User: The target is a MaoC-like domain-containing protein from Actinomycetota.

Target sequence: MTTTSTPLTIGQQAPARTYGPLTRTDFVKYQGASGDFHPLHHDELFARDTGFPTVFSVGMLQAGLLVSFVTDWLGLANLRRFKVRFAEKVWPADTLTCAATVADIYEADDGRRIRIEMTCTRQTGEHALVGDAEFLLD

Starting minibinder: MDTFEFDADAGTATLVSGGKRYVFRVTLVDDDELDFDPIESDDDHLDPDAVVEASDDPDAEALYAAAHN

Here is the predicted structure of the unmutated complex.
């Protein structure tokens, strides 16, 4: 008897992936790669003078982790839409868990599409990112 | 509310951050890399040349990570 993979179904989840713990060095590495040199992400005195307890991550850092997670699952070439809301900030020592769930499978003008709902969640249970994406299936 | 949205049908990406909106033209390169060219910005200090340089970094690295995964 041959075992085959289950086709994608509504409610199916990608295997979650955890990143981190993230460090201040990780924030600085992302700033160098992205060109976003805002001092809130590396300058402790500036961050505290501005009213934050410490420096925090660039939002697109965790957006990059999440888009990488879902495109590993469903394929970058199939990606048609990716949208996230930047919710809670990401702090030094945070561990981020990326998760995604099939929310819909439907016919579109370019073939069958899958819509997924996805999150990037801090070890505290707080969502750093909440969003959805659409991929081609065919 | 701060958001990021990529739309392959429109060929664009939009970042809303700090009350400012940034729009990029997105092109797929080498089947696994996205290139971002700025086309709109609310930042009143942006030089067109400076916007091109800045936009090549912040959103491209996040989506380049996706392109290689």
């Amino acid at each position: 008897m041959t075992t085959t993979s289950t086709p994608l179904t509504i409610g199916q989840q990608a295997p979650a992936r955890t990143y981190g713990p993230l460090t201040r060095t990780d924030f600085v590495k992302y700033q160098g790669a992205s060109g976003d040199f805002h001092p809130l992400h590396h300058d402790e005195l500036f961050a505290r003078d501005t009213g934050f307890p410490t420096v925090f991550s660039v939002g697109m850092l965790q957006a990059g982790l999440l888009v990488s997670f879902v495109t590993d699952w469903l394929g970058l070439a199939n990606l048609r839409r990716f949208k996230v809301r930047f919710a809670e900030k990401v702090w030094p020592a945070d561990t981020l868990t990326c998760a995604a769930t099939v929310a819909d499978i439907y016919e579109a003008d370019d073939g069958r599409r899958i819509r997924i709902e996805m999150t990037c969640t801090r070890q505290t249970g707080e969502h750093a990112l909440v969003g959805d994406a659409e991929f081609l299936l065919d | 509310m701060d958001t990021f949205e990529f739309d392959a049908d429109a060929g664009t990406a939009t970042l809303v951050s700090g009350g400012k909106r940034y729009v990029f033209r997105v092109t797929l390169v080498d089947d696994d890399e996205l290139d971002f060219d700025p086309i709109e910005s609310d930042d009143d200090h942006l030089d067109p040349d400076a916007v091109v340089e800045a936009s090549d970094d912040p959103d491209a690295e996040a989506l380049y990570a996706a392109a290689h995964n």

Advisor: All structures and binding outcomes discussed here are computational predictions, not measurements.

User: Binder L63, in the helix, packs against target V67. What does L63Y do?

Advisor: Predicted affinity stays about the same. The pose shifts and Y63 has no steady target contact, suggesting that the V67 contact matters little. The starting design stays.

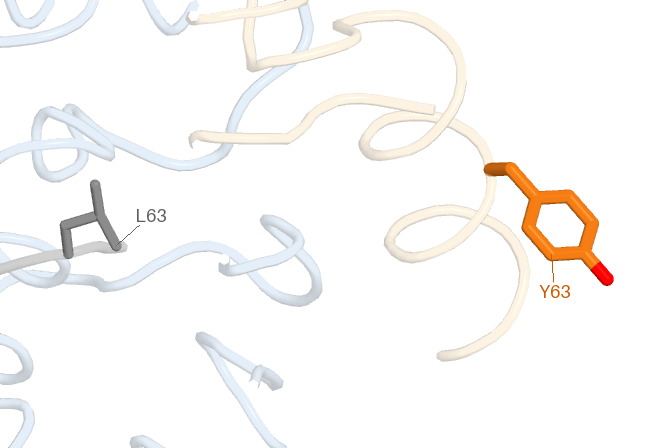
L63Y, with the old binder overlaid on the new pose and no target residue near enough to draw; close-ups show old side chains in gray, new ones in orange and target residues in blue. These views use one predicted model apiece and draw its polar contacts as dashes; the description keeps to bonds found in a majority of the models.

User: Binder F6, in the first strand, packs against target L79 and F82 and makes a backbone hydrogen bond with F82. What about F6Y?

Advisor: It is predicted to improve binding, and F6Y is carried forward. In a shifted pose, Y6 keeps the L79 contact and the hydrogen bond but no longer packs on F82. The added hydroxyl has no evident partner, so the contacts don't explain the gain.

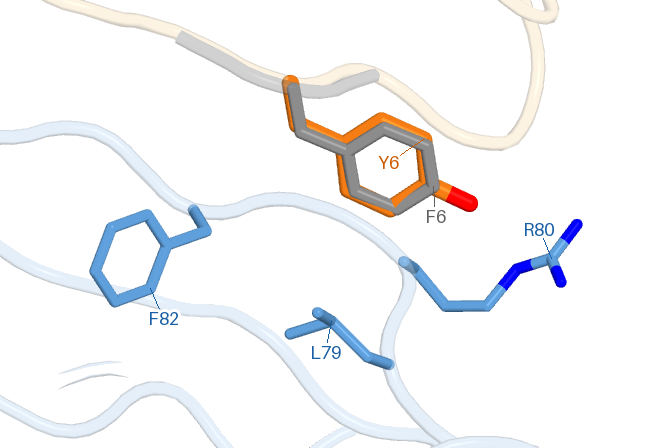
F6Y with target L79, R80 and F82.

User: Binder loop residue D9 forms salt bridges with target R80 and R113, close to the like-charged D110. How does D9W fare?

Advisor: Computed binding goes down sharply, and no reliable pose emerges. Tryptophan probably fails because it puts a bulky, neutral ring where an acid paired with two arginines.

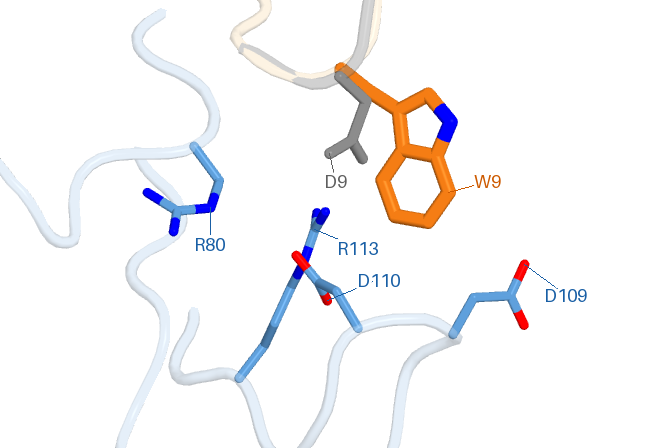
D9W with target R80, D109, D110 and R113.

User: Binder F4, in the first strand, packs against target M60, F82 and F86, with a backbone hydrogen bond to V84. What happens with F4M?

Advisor: Predicted affinity falls. M4 keeps the same partners, and binder Y6 regains packing on target F82 as the pose shifts. A flexible methionine may fill this hydrophobic site less well than a flat ring.

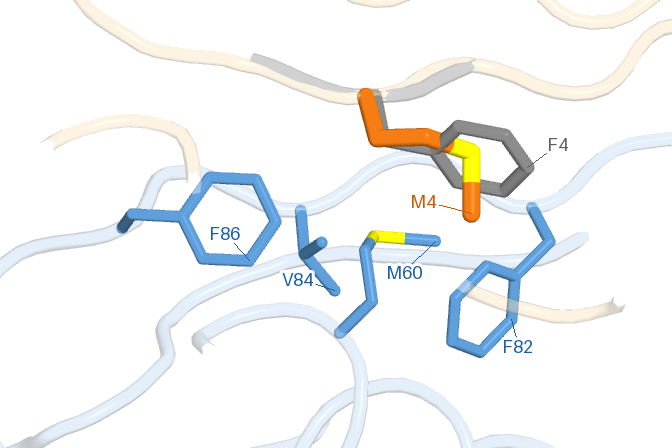
F4M with target M60, F82, V84 and F86.

User: Binder L28, in the third strand, rests on target L76 and A77. And L28W?

Advisor: This mutation is predicted to impair binding. W28 touches both residues, but the pose moves, and binder D31 and L34 lose target A77 and L76, respectively. The larger ring likely pushes its neighbors off the patch.

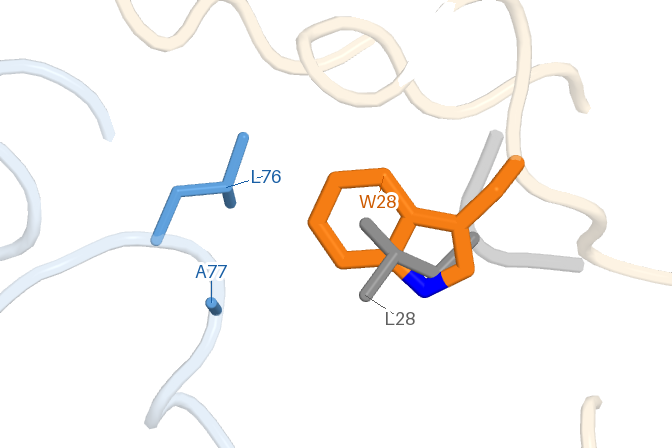
L28W with target L76 and A77.

User: Binder L46 lies in a loop with no steady target contact. What does L46V do?

Advisor: Computed binding is essentially unchanged. The pose shifts, but the shorter valine finds no lasting partner either.

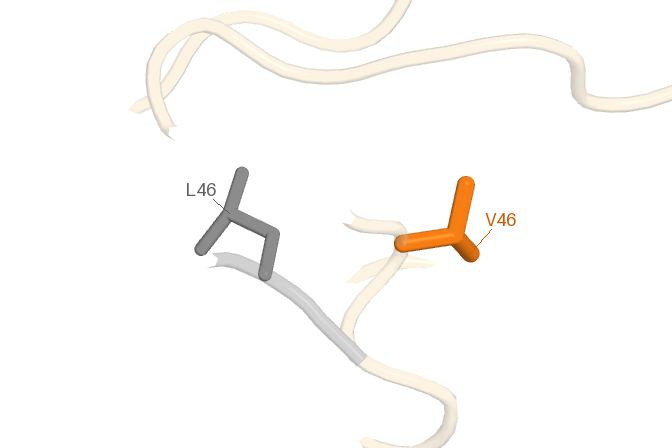
L46V, with the old binder overlaid on the new pose and no target residue in range.

User: N69, the binder's C-terminal residue, has no stable contact. How about N69D?

Advisor: Predicted affinity holds level. The pose moves, and the new negative charge has nothing on the target to pair with.

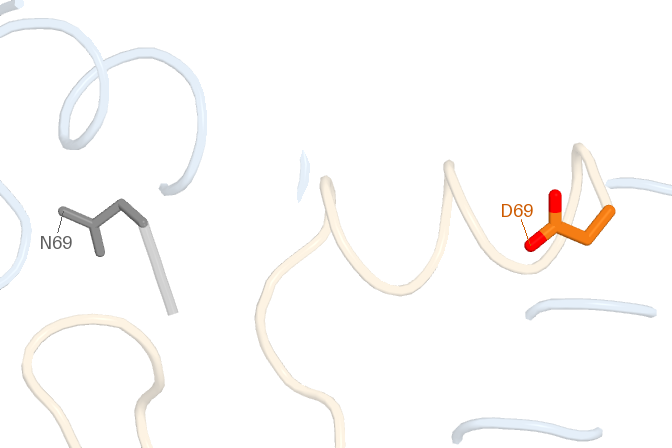
N69D, with the old binder overlaid on the new pose and no target residue nearby.

User: A62, in the binder's helix, makes no lasting contact. What comes of A62D?

Advisor: It is predicted to leave binding much as it is. D62 also stays clear of the target in a shifted pose, which probably explains why the charge is tolerated.

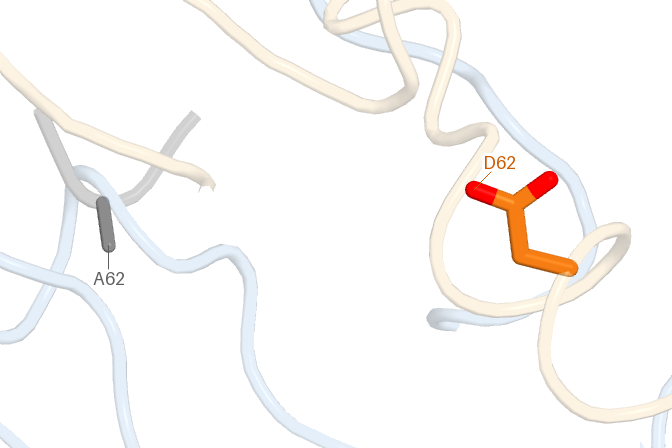
A62D, with the old binder overlaid on the new pose and no target residue in range.

User: Back to binder F4, against target M60, F82 and F86 and backbone-bonded to V84. What about F4Y?

Advisor: Computed binding goes down. The pose shifts, though Y4 keeps all those partners. A hydroxyl may be costly among nonpolar side chains; together with F4M, this suggests that the site prefers a purely hydrophobic ring.

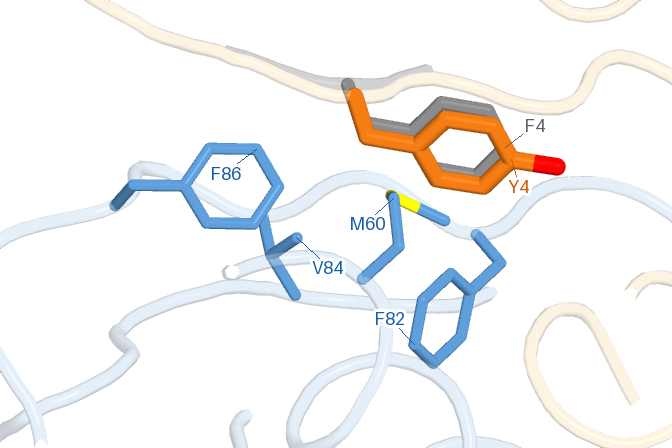
F4Y with target M60, F82, V84 and F86.

User: Binder L34, in the fourth strand, packs against target L76. How does L34I do?

Advisor: Predicted affinity falls. I34 still touches L76, but the pose changes and binder L28 loses target L76 and A77. Branching nearer the backbone may disturb how the two binder residues share this patch.

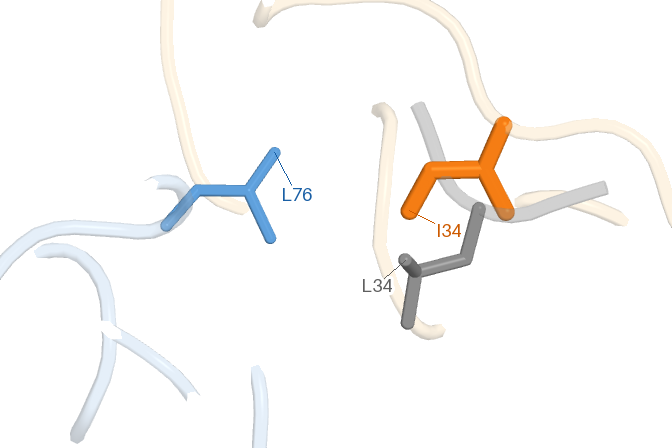
L34I with target L76.

User: In the best design so far, Y6 packs against target L79 and is backbone-bonded to F82. What does Y6W do?

Advisor: It is predicted to impair binding severely, and the binder has no dependable placement. The site accepts phenylalanine and tyrosine, so the double ring is probably too bulky.

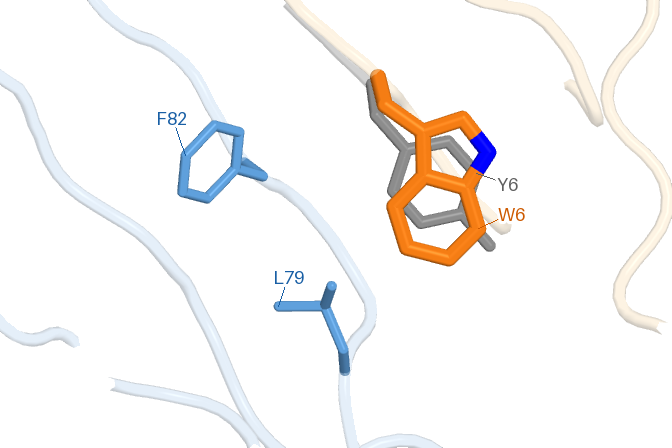
Y6W with target L79 and F82.

User: Binder Y22, in the third strand, has no steady target contact. What happens with Y22R?

Advisor: Predicted affinity rises, making F6Y/Y22R the best design so far. The pose shifts, but R22 has no steady partner either, so the contacts leave the gain unexplained.

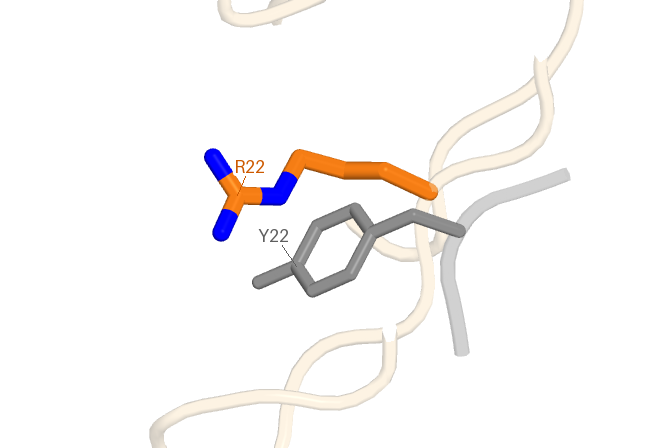
Y22R, with no target residue near enough to draw.

User: Binder A66, in the helix, just grazes target Y30. And A66P?

Advisor: Computed binding goes down. The pose moves and P66 has no lasting contact. Proline lacks the backbone NH that a helix needs, so it may distort this one.

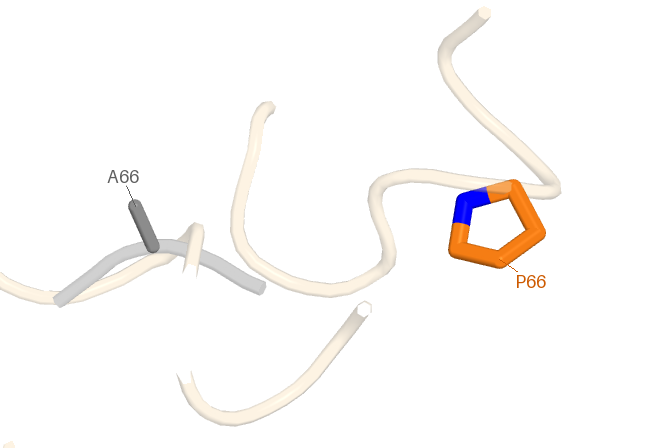
A66P, with the old binder overlaid on the new pose and no target residue nearby.

User: Binder loop residue L46 still lacks a steady partner. How does L46F fare?

Advisor: Computed binding goes up, and L46F is carried forward. F46 packs against target G35. In the shifted pose, binder R22 packs and forms a salt bridge with target D36, and binder H45 makes a backbone hydrogen bond with target F37. Binder T3 loses target R85, while binder D9 moves away from the like-charged target D110. Glycine leaves its backbone exposed, and a broad ring may settle there where leucine and valine do not, drawing the loop in.

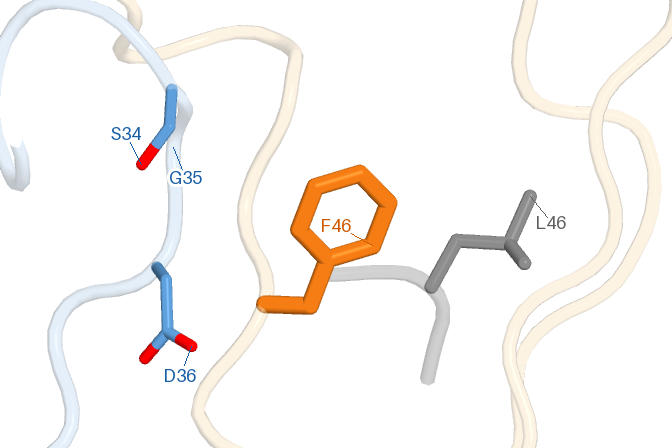
L46F with target S34, G35 and D36, the old binder overlaid on the new pose.

User: Binder A67, in the helix, packs against target Y30. What about A67G?

Advisor: Predicted affinity falls steeply. G67 has no steady contact, the pose shifts, and binder R22 and H45 lose their links to target D36 and F37. Binder T3 returns to target R85, and binder D9 nears target D110 again. Glycine removes the packing methyl and may loosen the helix, which could unseat this whole side of the interface.

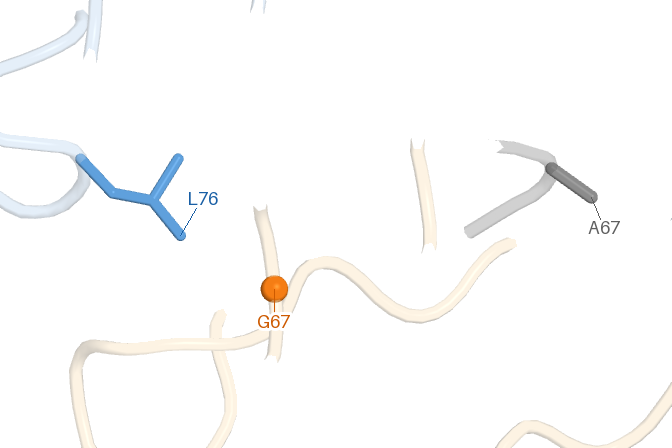
A67G with target L76, the old binder overlaid on the new pose.

User: Binder D35, in the fourth strand, makes no lasting target contact. What does D35V do?

Advisor: It is predicted to impair binding. V35 has no partner either, yet binder R22 loses its packing on target D36, and binder L63 loses target D26 and K29. The effect seems indirect, and the contacts don't reveal its cause.

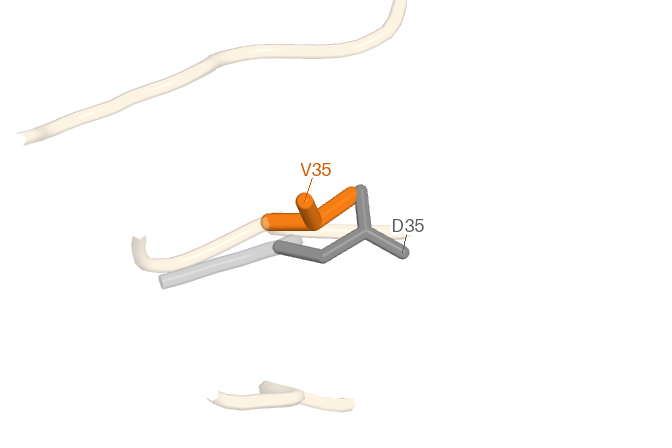
D35V, with no target residue in range.

User: Binder E53 sits in a loop without a steady partner. How about E53R?

Advisor: Computed binding goes down. R53 only brushes target A33. As the pose shifts, binder R22 loses target D36, salt bridge included, binder V51 loses A33, and binder D9 approaches target D110. Reversing the charge may unsettle the loop while offering little in return.

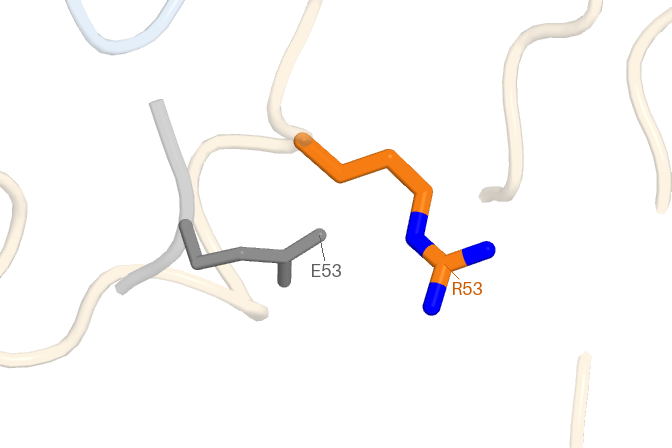
E53R, with the old binder overlaid on the new pose and no target residue nearby.

User: Binder H68, at the end of the helix, has no stable target contact. What comes of H68D?

Advisor: Predicted affinity is about the same, so the mutation is not kept. D68 finds no steady partner, and binder D9 sits near target D110 again at no clear cost.

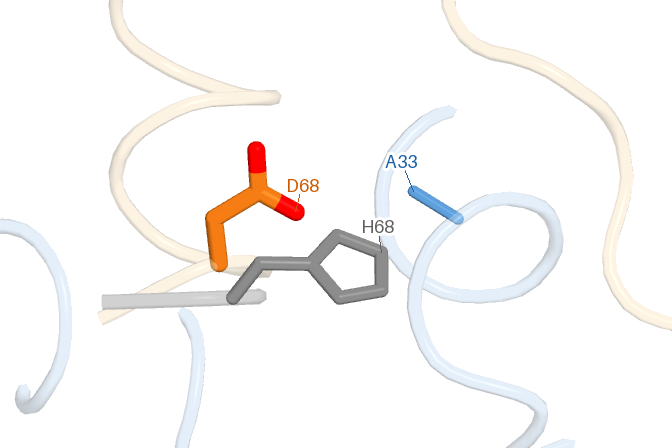
H68D with target A33.

User: Which design is best overall, and what does this target want from a binder?

Advisor: The best is F6Y/Y22R/L46F, with predicted binding far above the start and a confidently modelled interface.

Final sequence: MDTFEYDADAGTATLVSGGKRRVFRVTLVDDDELDFDPIESDDDHFDPDAVVEASDDPDAEALYAAAHN

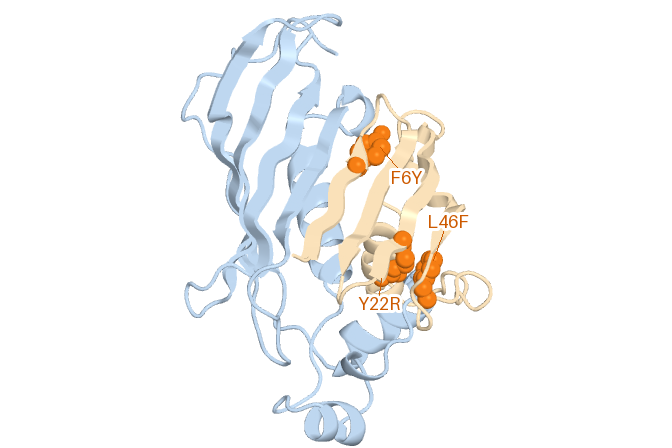
The final complex, with the target pale blue, the binder pale orange and the mutated side chains as orange spheres.

The predictions favor a first strand paired with the target's strand, through backbone hydrogen bonds from binder D2, F4, Y6 and A8 to target F86, V84, F82 and R80. They favor phenylalanine at binder position 4, joining binder L15 on target M60 and F86, and tyrosine at 6, which touches target L79 and F82 in the final model. Binder acids E5 and D9 complement the target's arginines, E5 pairing with R81 and D9 with R80 and R113. Leucines at binder 28 and 34 suit the patch around target L76.

Elsewhere, they favor phenylalanine at binder 46 against target G35, arginine at 22 opposite target D36, and an intact helix holding A67 against target Y30. Binder positions 62, 68 and 69 tolerate aspartate without a predicted gain.

They disfavor tryptophan at binder 6, 9 or 28, methionine or tyrosine at 4, isoleucine at 34, proline at 66 and glycine at 67. D35V and E53R are also best avoided: even residues with no steady target contact can affect predicted binding.